# Reading a nanobody interface on ribosomal protein bL21

A loop proline, flanked by a lysine and a tyrosine, marks one side of this site on the bacterial large ribosomal subunit protein bL21. Beside it run strands that mix hydrophobic and polar side chains.

Target: MYIVFEKDGFQYVADKGDVLKLQKIDVPEGEKIIIDKVLLLKDNDNVEIGKPYIEGVKLEAEVVEHGHDPTIIVYKYKRRKNYRRKKGHRQLYTRVKITNVLREE

Starting nanobody: EVQLVESGGGQVETGGSLRLSCQASGSTSSILIVAWFRQRPGKEREFVATILIRLGETTYGSSVKGRFTISRDNAKSTVYLQMNSLKPEDTAVYYCYAILRGSPSWGQGTQVTVSS

The structures and binding outcomes here are predictions, with no experimental data behind them. Numbering is sequential along each chain, not by an antibody scheme. All mutations are in the binder, and each design is built on and compared with the current lead, initially the starting nanobody.

## 1. L32G

What verdict would you give L32G for binding?

Result: Strongly unfavourable; predicted binding drops. L32, in CDR1, only grazes target Q11 and L39, yet the glycine variant has no reliable docked position. Losing the side chain may loosen the loop, but such light contacts do not explain the drop.

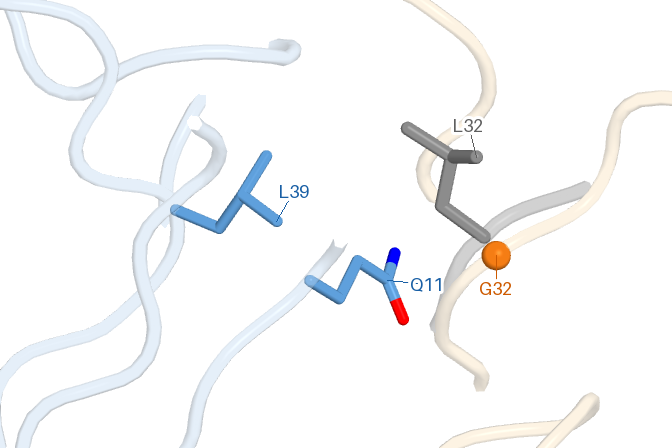
L32G, overlaid on the lead's pose near target Q11 and L39, with the old side chain gray, the new residue orange and target residues blue. Throughout, dashed lines are the polar contacts of just the one model drawn; the discussion ignores those that don't recur across predictions.

## 2. L32N+Y97S

What is the expected effect of L32N+Y97S?

Result: Binding is expected to diminish sharply, with no dependable pose. In the lead, Y97 of CDR3 rests on target I49 and hydrogen-bonds to the backbone of target G50. Serine is probably too short for either job, while asparagine makes position 32 polar. Either could be responsible.

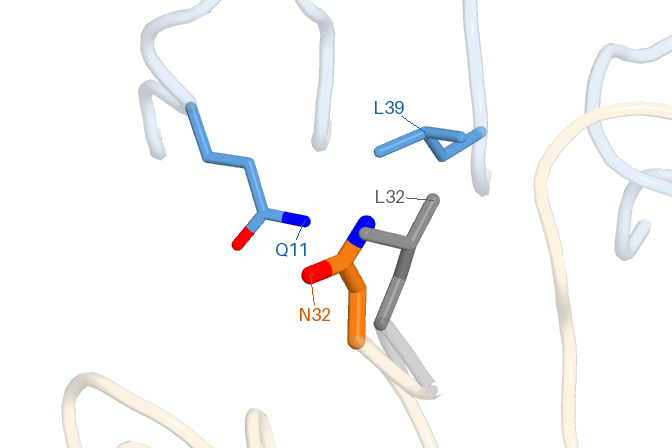
L32N beside target Q11 and L39, overlaid on the lead's pose.

## 3. L32A+L100V

Would L32A+L100V compromise the binder's hold?

Result: Yes, severely, according to the prediction. Both mutations shrink leucines with marginal contacts: L32 with target Q11 and L39, and CDR3's L100 with target P52. No convincing complex emerges, and the two effects cannot be separated.

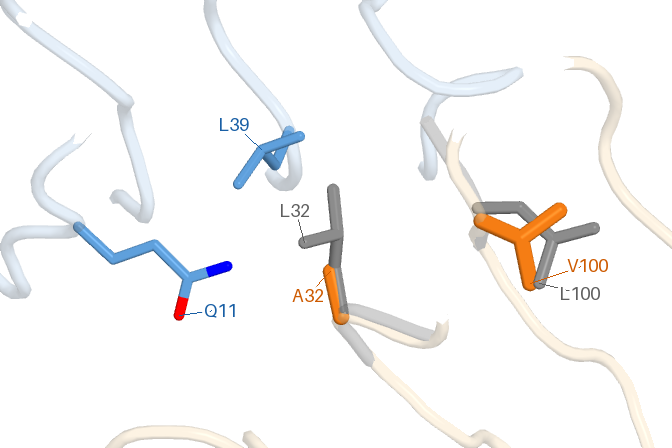
L32A+L100V, overlaid on the lead's pose, with target Q11 and L39.

## 4. I99V

Say we engineer in I99V: gain, loss or no real change?

Result: A predicted gain, so I99V enters the current lead. In CDR3, I99 lies against target I49 and P52; valine keeps only the P52 contact, while binder I33 gains one with target L40. Removing one carbon may let the hydrophobic surfaces settle together differently.

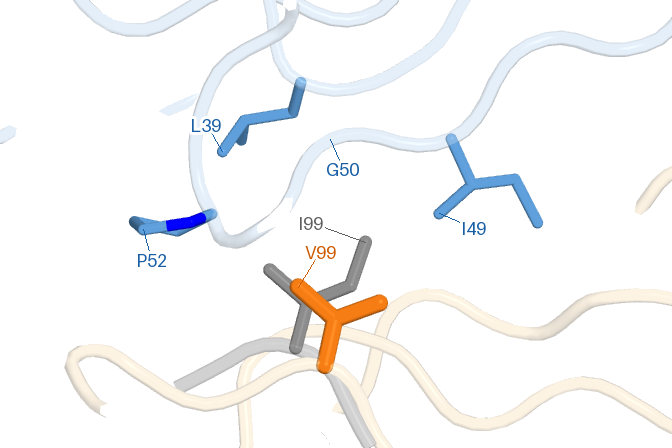
I99V among target L39, I49, G50 and P52.

## 5. T58M+R101H

What happens to binding with T58M+R101H?

Result: Computed binding stays about level, and the lead is unchanged. In CDR3, R101 forms a salt bridge with target E6 and a hydrogen bond with target Y53; histidine makes just a hydrogen bond to E6. In CDR2, T58 brushes target Y2, whereas methionine finds no consistent partner. A polar link to E6 may suffice, although the mutations could offset each other.

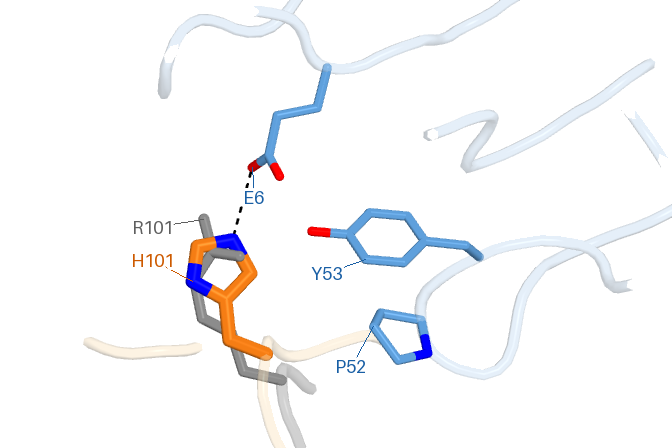
R101H with target E6, P52 and Y53.

## 6. L32E+R101I

How would you judge L32E+R101I?

Result: Very unfavourable; modelled binding falls and the pose becomes uncertain. Isoleucine cannot reproduce R101's polar bonds to target E6 and Y53. Glutamate brings a charge where L32 skims target Q11, L39 and P52. Both are plausible costs.

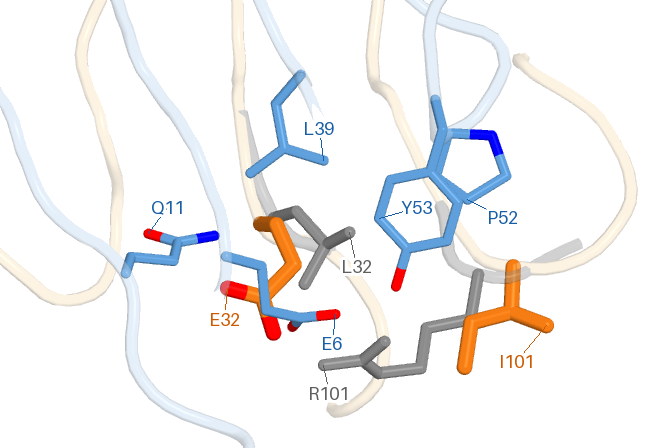
R101I+L32E, overlaid on the lead's pose, near target E6, Q11, L39, P52 and Y53.

## 7. Y97D+R101Q

What should we expect from Y97D+R101Q?

Result: Much weaker predicted binding, with no trustworthy pose. In this lead, Y97 only lightly meets target I49, G50 and K51, and aspartate trades its ring for a short, charged group. Glutamine can hydrogen-bond but lacks R101's charge for target E6. Neither mutation is isolated.

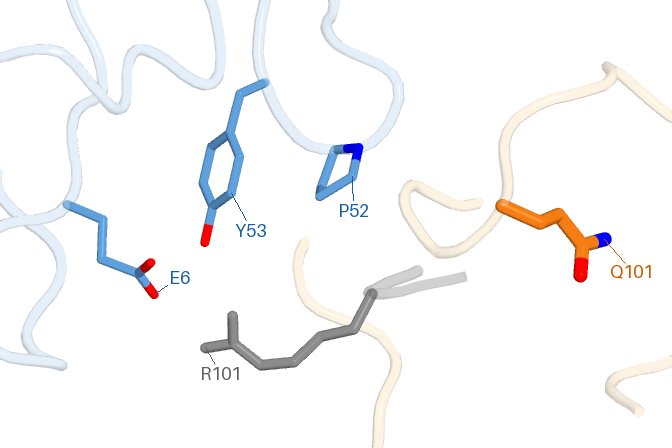
R101Q by target E6, P52 and Y53, overlaid on the lead's pose.

## 8. L100M

Is L100M likely to loosen the binder's grip?

Result: Yes; the computed grip is far weaker, and the binder cannot be placed reliably. L100 scarcely reaches target P52, and methionine is similarly hydrophobic, though unbranched and more flexible. The contacts leave this result unexplained.

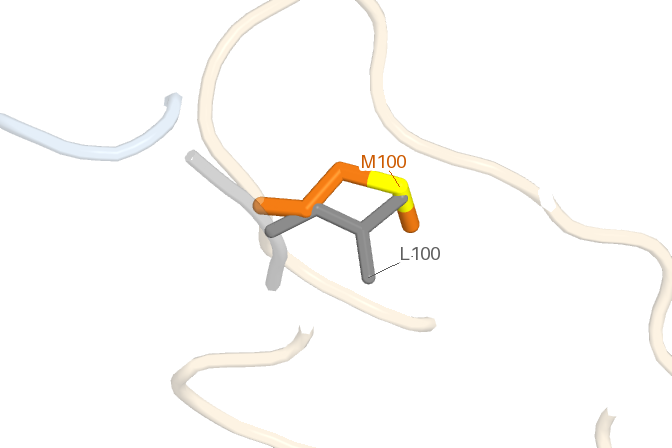
L100M, with no target residue close enough to be drawn.

## 9. E57M+P104S

Does E57M+P104S bring a gain, a loss or no real change?

Result: A modelled gain; both mutations join the lead. Position 57 in CDR2 still sits against target V13, and position 104 in CDR3 against target K51. Methionine plausibly suits valine better than charged glutamate does, and serine frees the backbone, but neither earns sole credit.

Elsewhere, binder L32 now packs against target L39, V99 against target I49, and Y97 regains its bond to the target G50 backbone. Binder I33 and T50 lose their packing with target L40, as does binder L55 with target Q11.

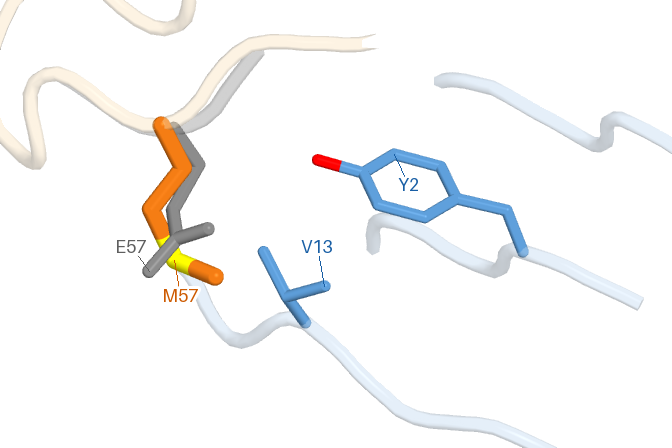
E57M beside target Y2 and V13.

## 10. L55A+Y97K

If L55A+Y97K is introduced, what happens to binding?

Result: Predicted binding decreases steeply, leaving no credible pose. Lysine removes the Y97 ring and hydroxyl that engage target I49 and G50, and adds positive charge near target K51. Alanine shortens CDR2's L55, which grazes target Q11 and V13. The tyrosine looks the larger loss, but that is an inference.

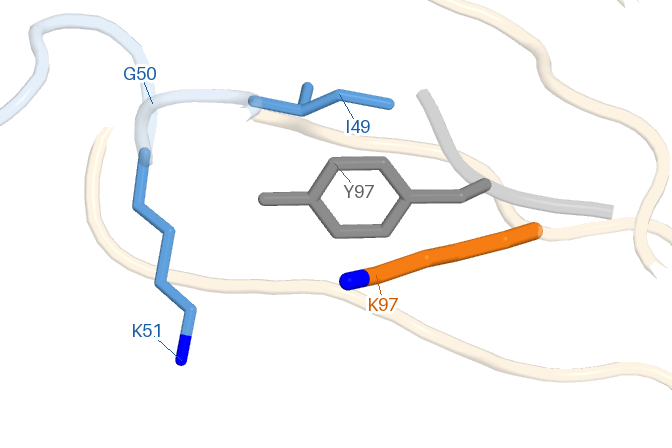
Y97K near target I49, G50 and K51.

## 11. L100F+S104T

What is your verdict on L100F+S104T?

Result: Markedly unfavourable for predicted binding. Phenylalanine reaches target P52 no better than L100 does. Threonine keeps S104's contact with target K51 and adds P52. The extra contact does not translate into a better design, and these contacts reveal no cause.

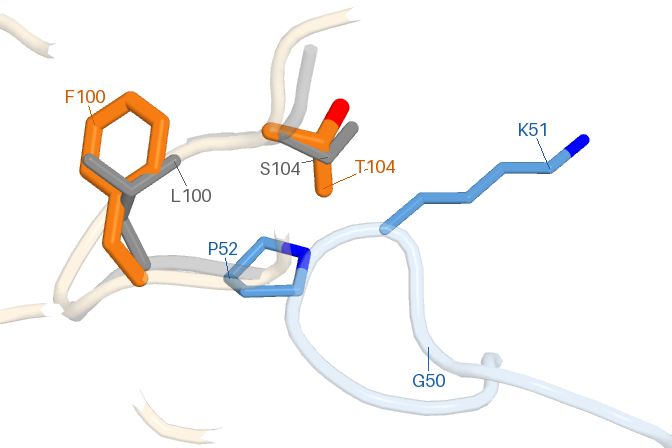
S104T+L100F with target G50, K51 and P52.

## 12. T50I+S103W

What effect is expected from T50I+S103W?

Result: Binding is expected to weaken greatly. In CDR2, isoleucine turns T50's faint contact with target L40 into real packing. In CDR3, tryptophan remains as marginal to target P52 as S103 is. Added bulk might strain either loop, though the contacts show no penalty.

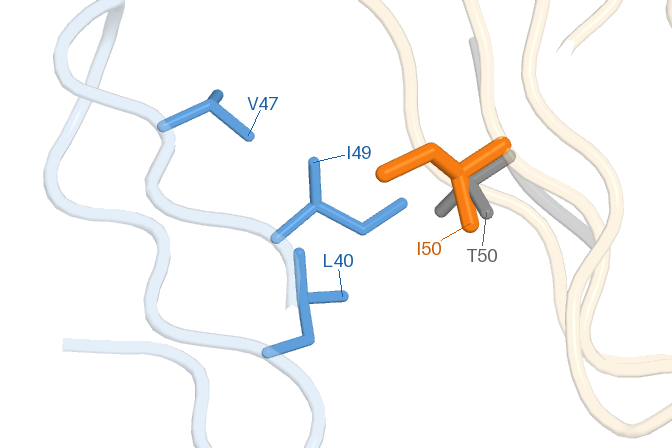
T50I facing target L40, V47 and I49.

## 13. T50W

Would T50W undermine the hold on the target?

Result: Yes, heavily, in the model, which finds no secure pose. T50 lies just within reach of target L40, amid the binder's contacting residues. A tryptophan ring probably needs more room than this spot offers.

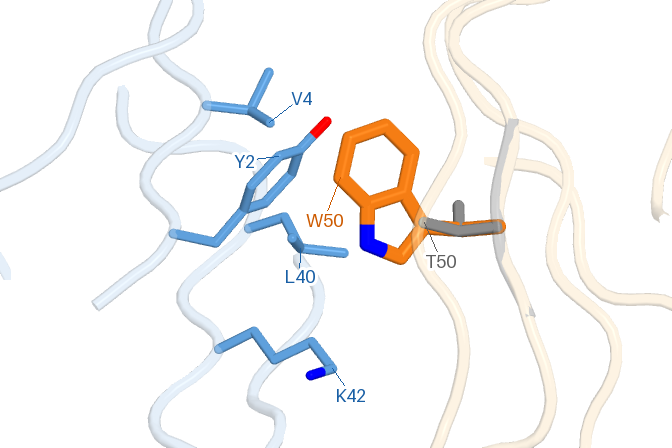
T50W, overlaid on the lead's pose, among target Y2, V4, L40 and K42.

## 14. L55Y

Suppose we make L55Y: gain, loss or no real change?

Result: A large predicted loss. Tyrosine settles against target Q11, where L55 only brushes Q11 and V13. However, the backbone hydrogen bonds from framework Y60 to target K42 and from framework S62 to target D45 disappear. The ring may shift the binder, buying local packing at the expense of distant bonds.

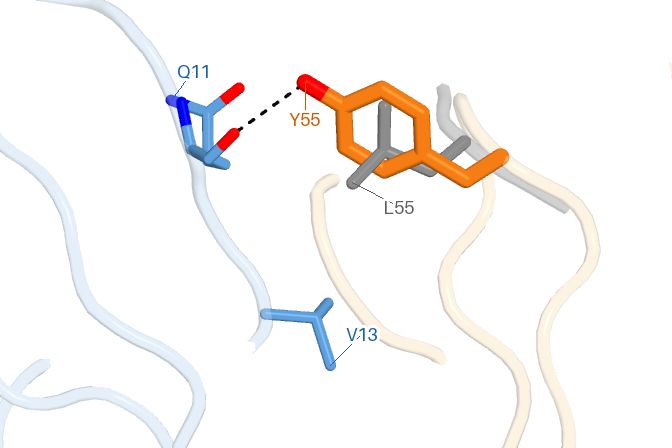
L55Y next to target Q11 and V13.

## 15. S103F+S104V

How does binding respond to S103F+S104V?

Result: Computed binding decreases sharply, and docking is unresolved. Two small polar residues, S103 at the fringe of target P52 and S104 against target K51, become larger and hydrophobic. That may suit this lysine-bearing loop poorly, though either mutation could dominate.

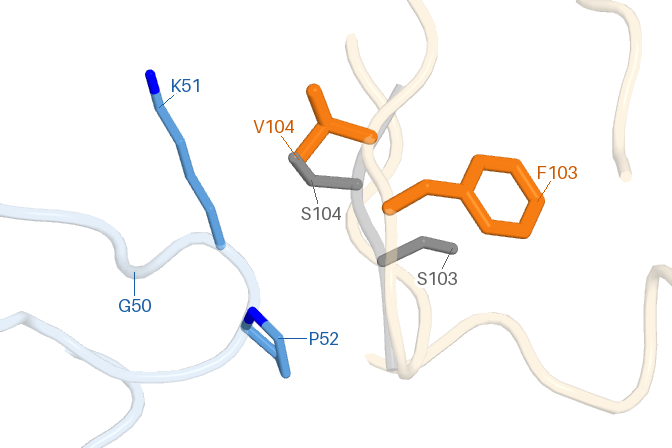
S104V+S103F near target G50, K51 and P52.

## 16. L55I+S104G

How would you rate L55I+S104G?

Result: Highly unfavourable; predicted binding falls, with no well-defined pose. Isoleucine moves the branch point of a side chain that skims target Q11 and V13. Glycine removes the serine side chain beside target K51 and may make CDR3 too mobile. Their shares are unknown.

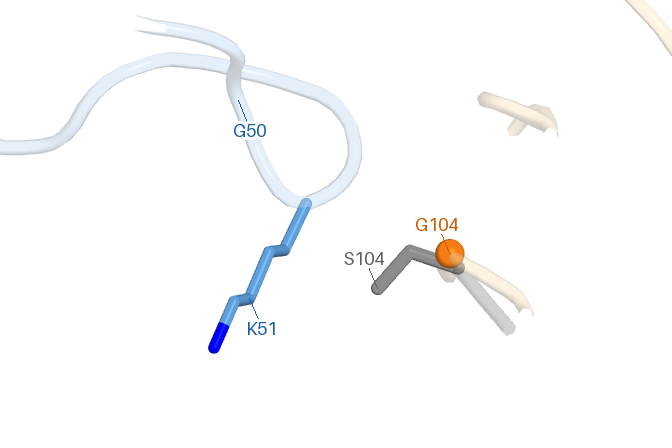
S104G beside target G50 and K51.

## 17. L100S+G102P

What is L100S+G102P expected to do?

Result: It is expected to enhance binding, and both mutations are carried forward. Serine, like L100, hardly meets target P52. Proline extends G102's light contact with P52 to target K51, and binder L55 regains its packing with target Q11. Proline may steady CDR3 in a useful shape, but the serine could contribute too.

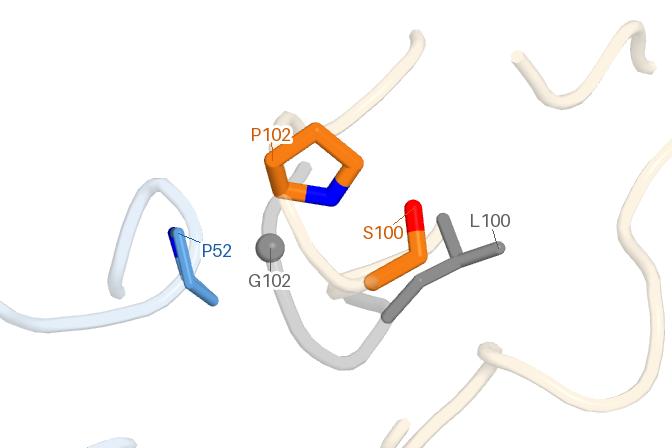
G102P+L100S near target P52.

## 18. I33M+S104E

Might I33M+S104E compromise the hold?

Result: Yes; the predicted hold is much poorer. In CDR1, methionine keeps I33's contact with target L39 and adds L40. Glutamate lies against target K51, as S104 does, without forming a salt bridge. The contacts do not account for the decline.

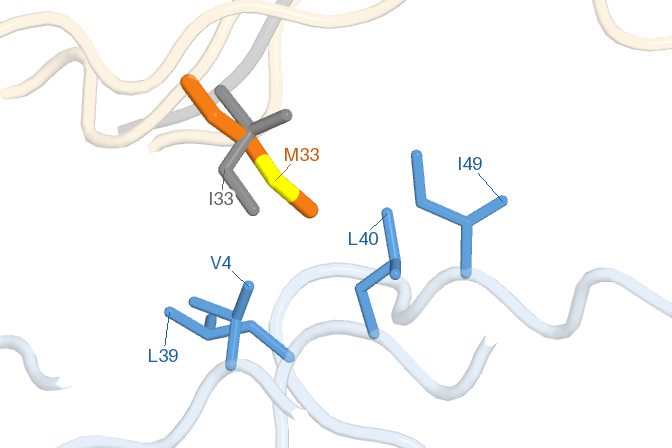
I33M among target V4, L39, L40 and I49.

## What this target wants from a binder

The best overall is design 17, carrying E57M+I99V+L100S+G102P+S104 in place of P104. It has a confidently modelled interface and far better predicted binding than the starting nanobody.

Final nanobody: EVQLVESGGGQVETGGSLRLSCQASGSTSSILIVAWFRQRPGKEREFVATILIRLGMTTYGSSVKGRFTISRDNAKSTVYLQMNSLKPEDTAVYYCYAVSRPSSSWGQGTQVTVSS

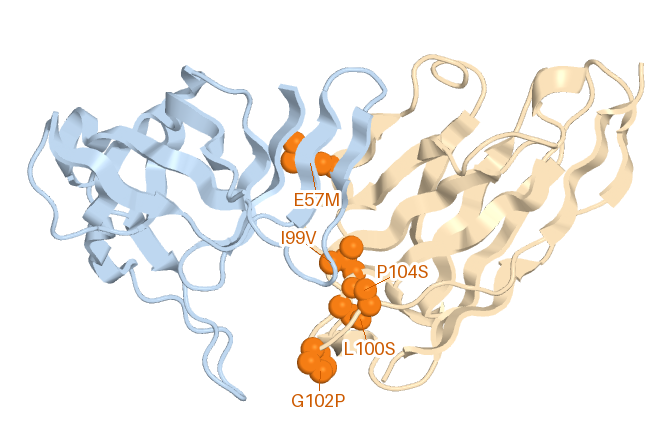
The whole final complex, with the target pale blue, the binder pale orange and side chains that differ from the start as orange spheres.

The predictions favor hydrophobic side chains along the target's strands. Binder I33 covers target L39, L52 covers V4, M57 covers V13, and L55 meets Q11. The framework adds aromatics: F37 on target I49, and F47 on target K42 and V47. Binder T59 rests on target Y2, while Y60 and S62 hydrogen-bond to target K42 and D45.

In CDR3, they favor tyrosine at 97 for target I49 and the G50 backbone, compact valine at 99 for target I49 and P52, and a hydrogen-bond donor at 101 for target E6, with arginine also contacting target P52. Serine at 104 meets target K51, and S100 with P102 is favored as a pair. Evidence for positions 97, 101 and 104 comes only from combined mutations.

The predictions argue against large rings at binder positions 50 and 55, and against replacing L32, since every design that does so fares far worse. They also caution against chasing contacts: several designs add packing yet lose heavily, while residues that hardly reach the target can matter greatly.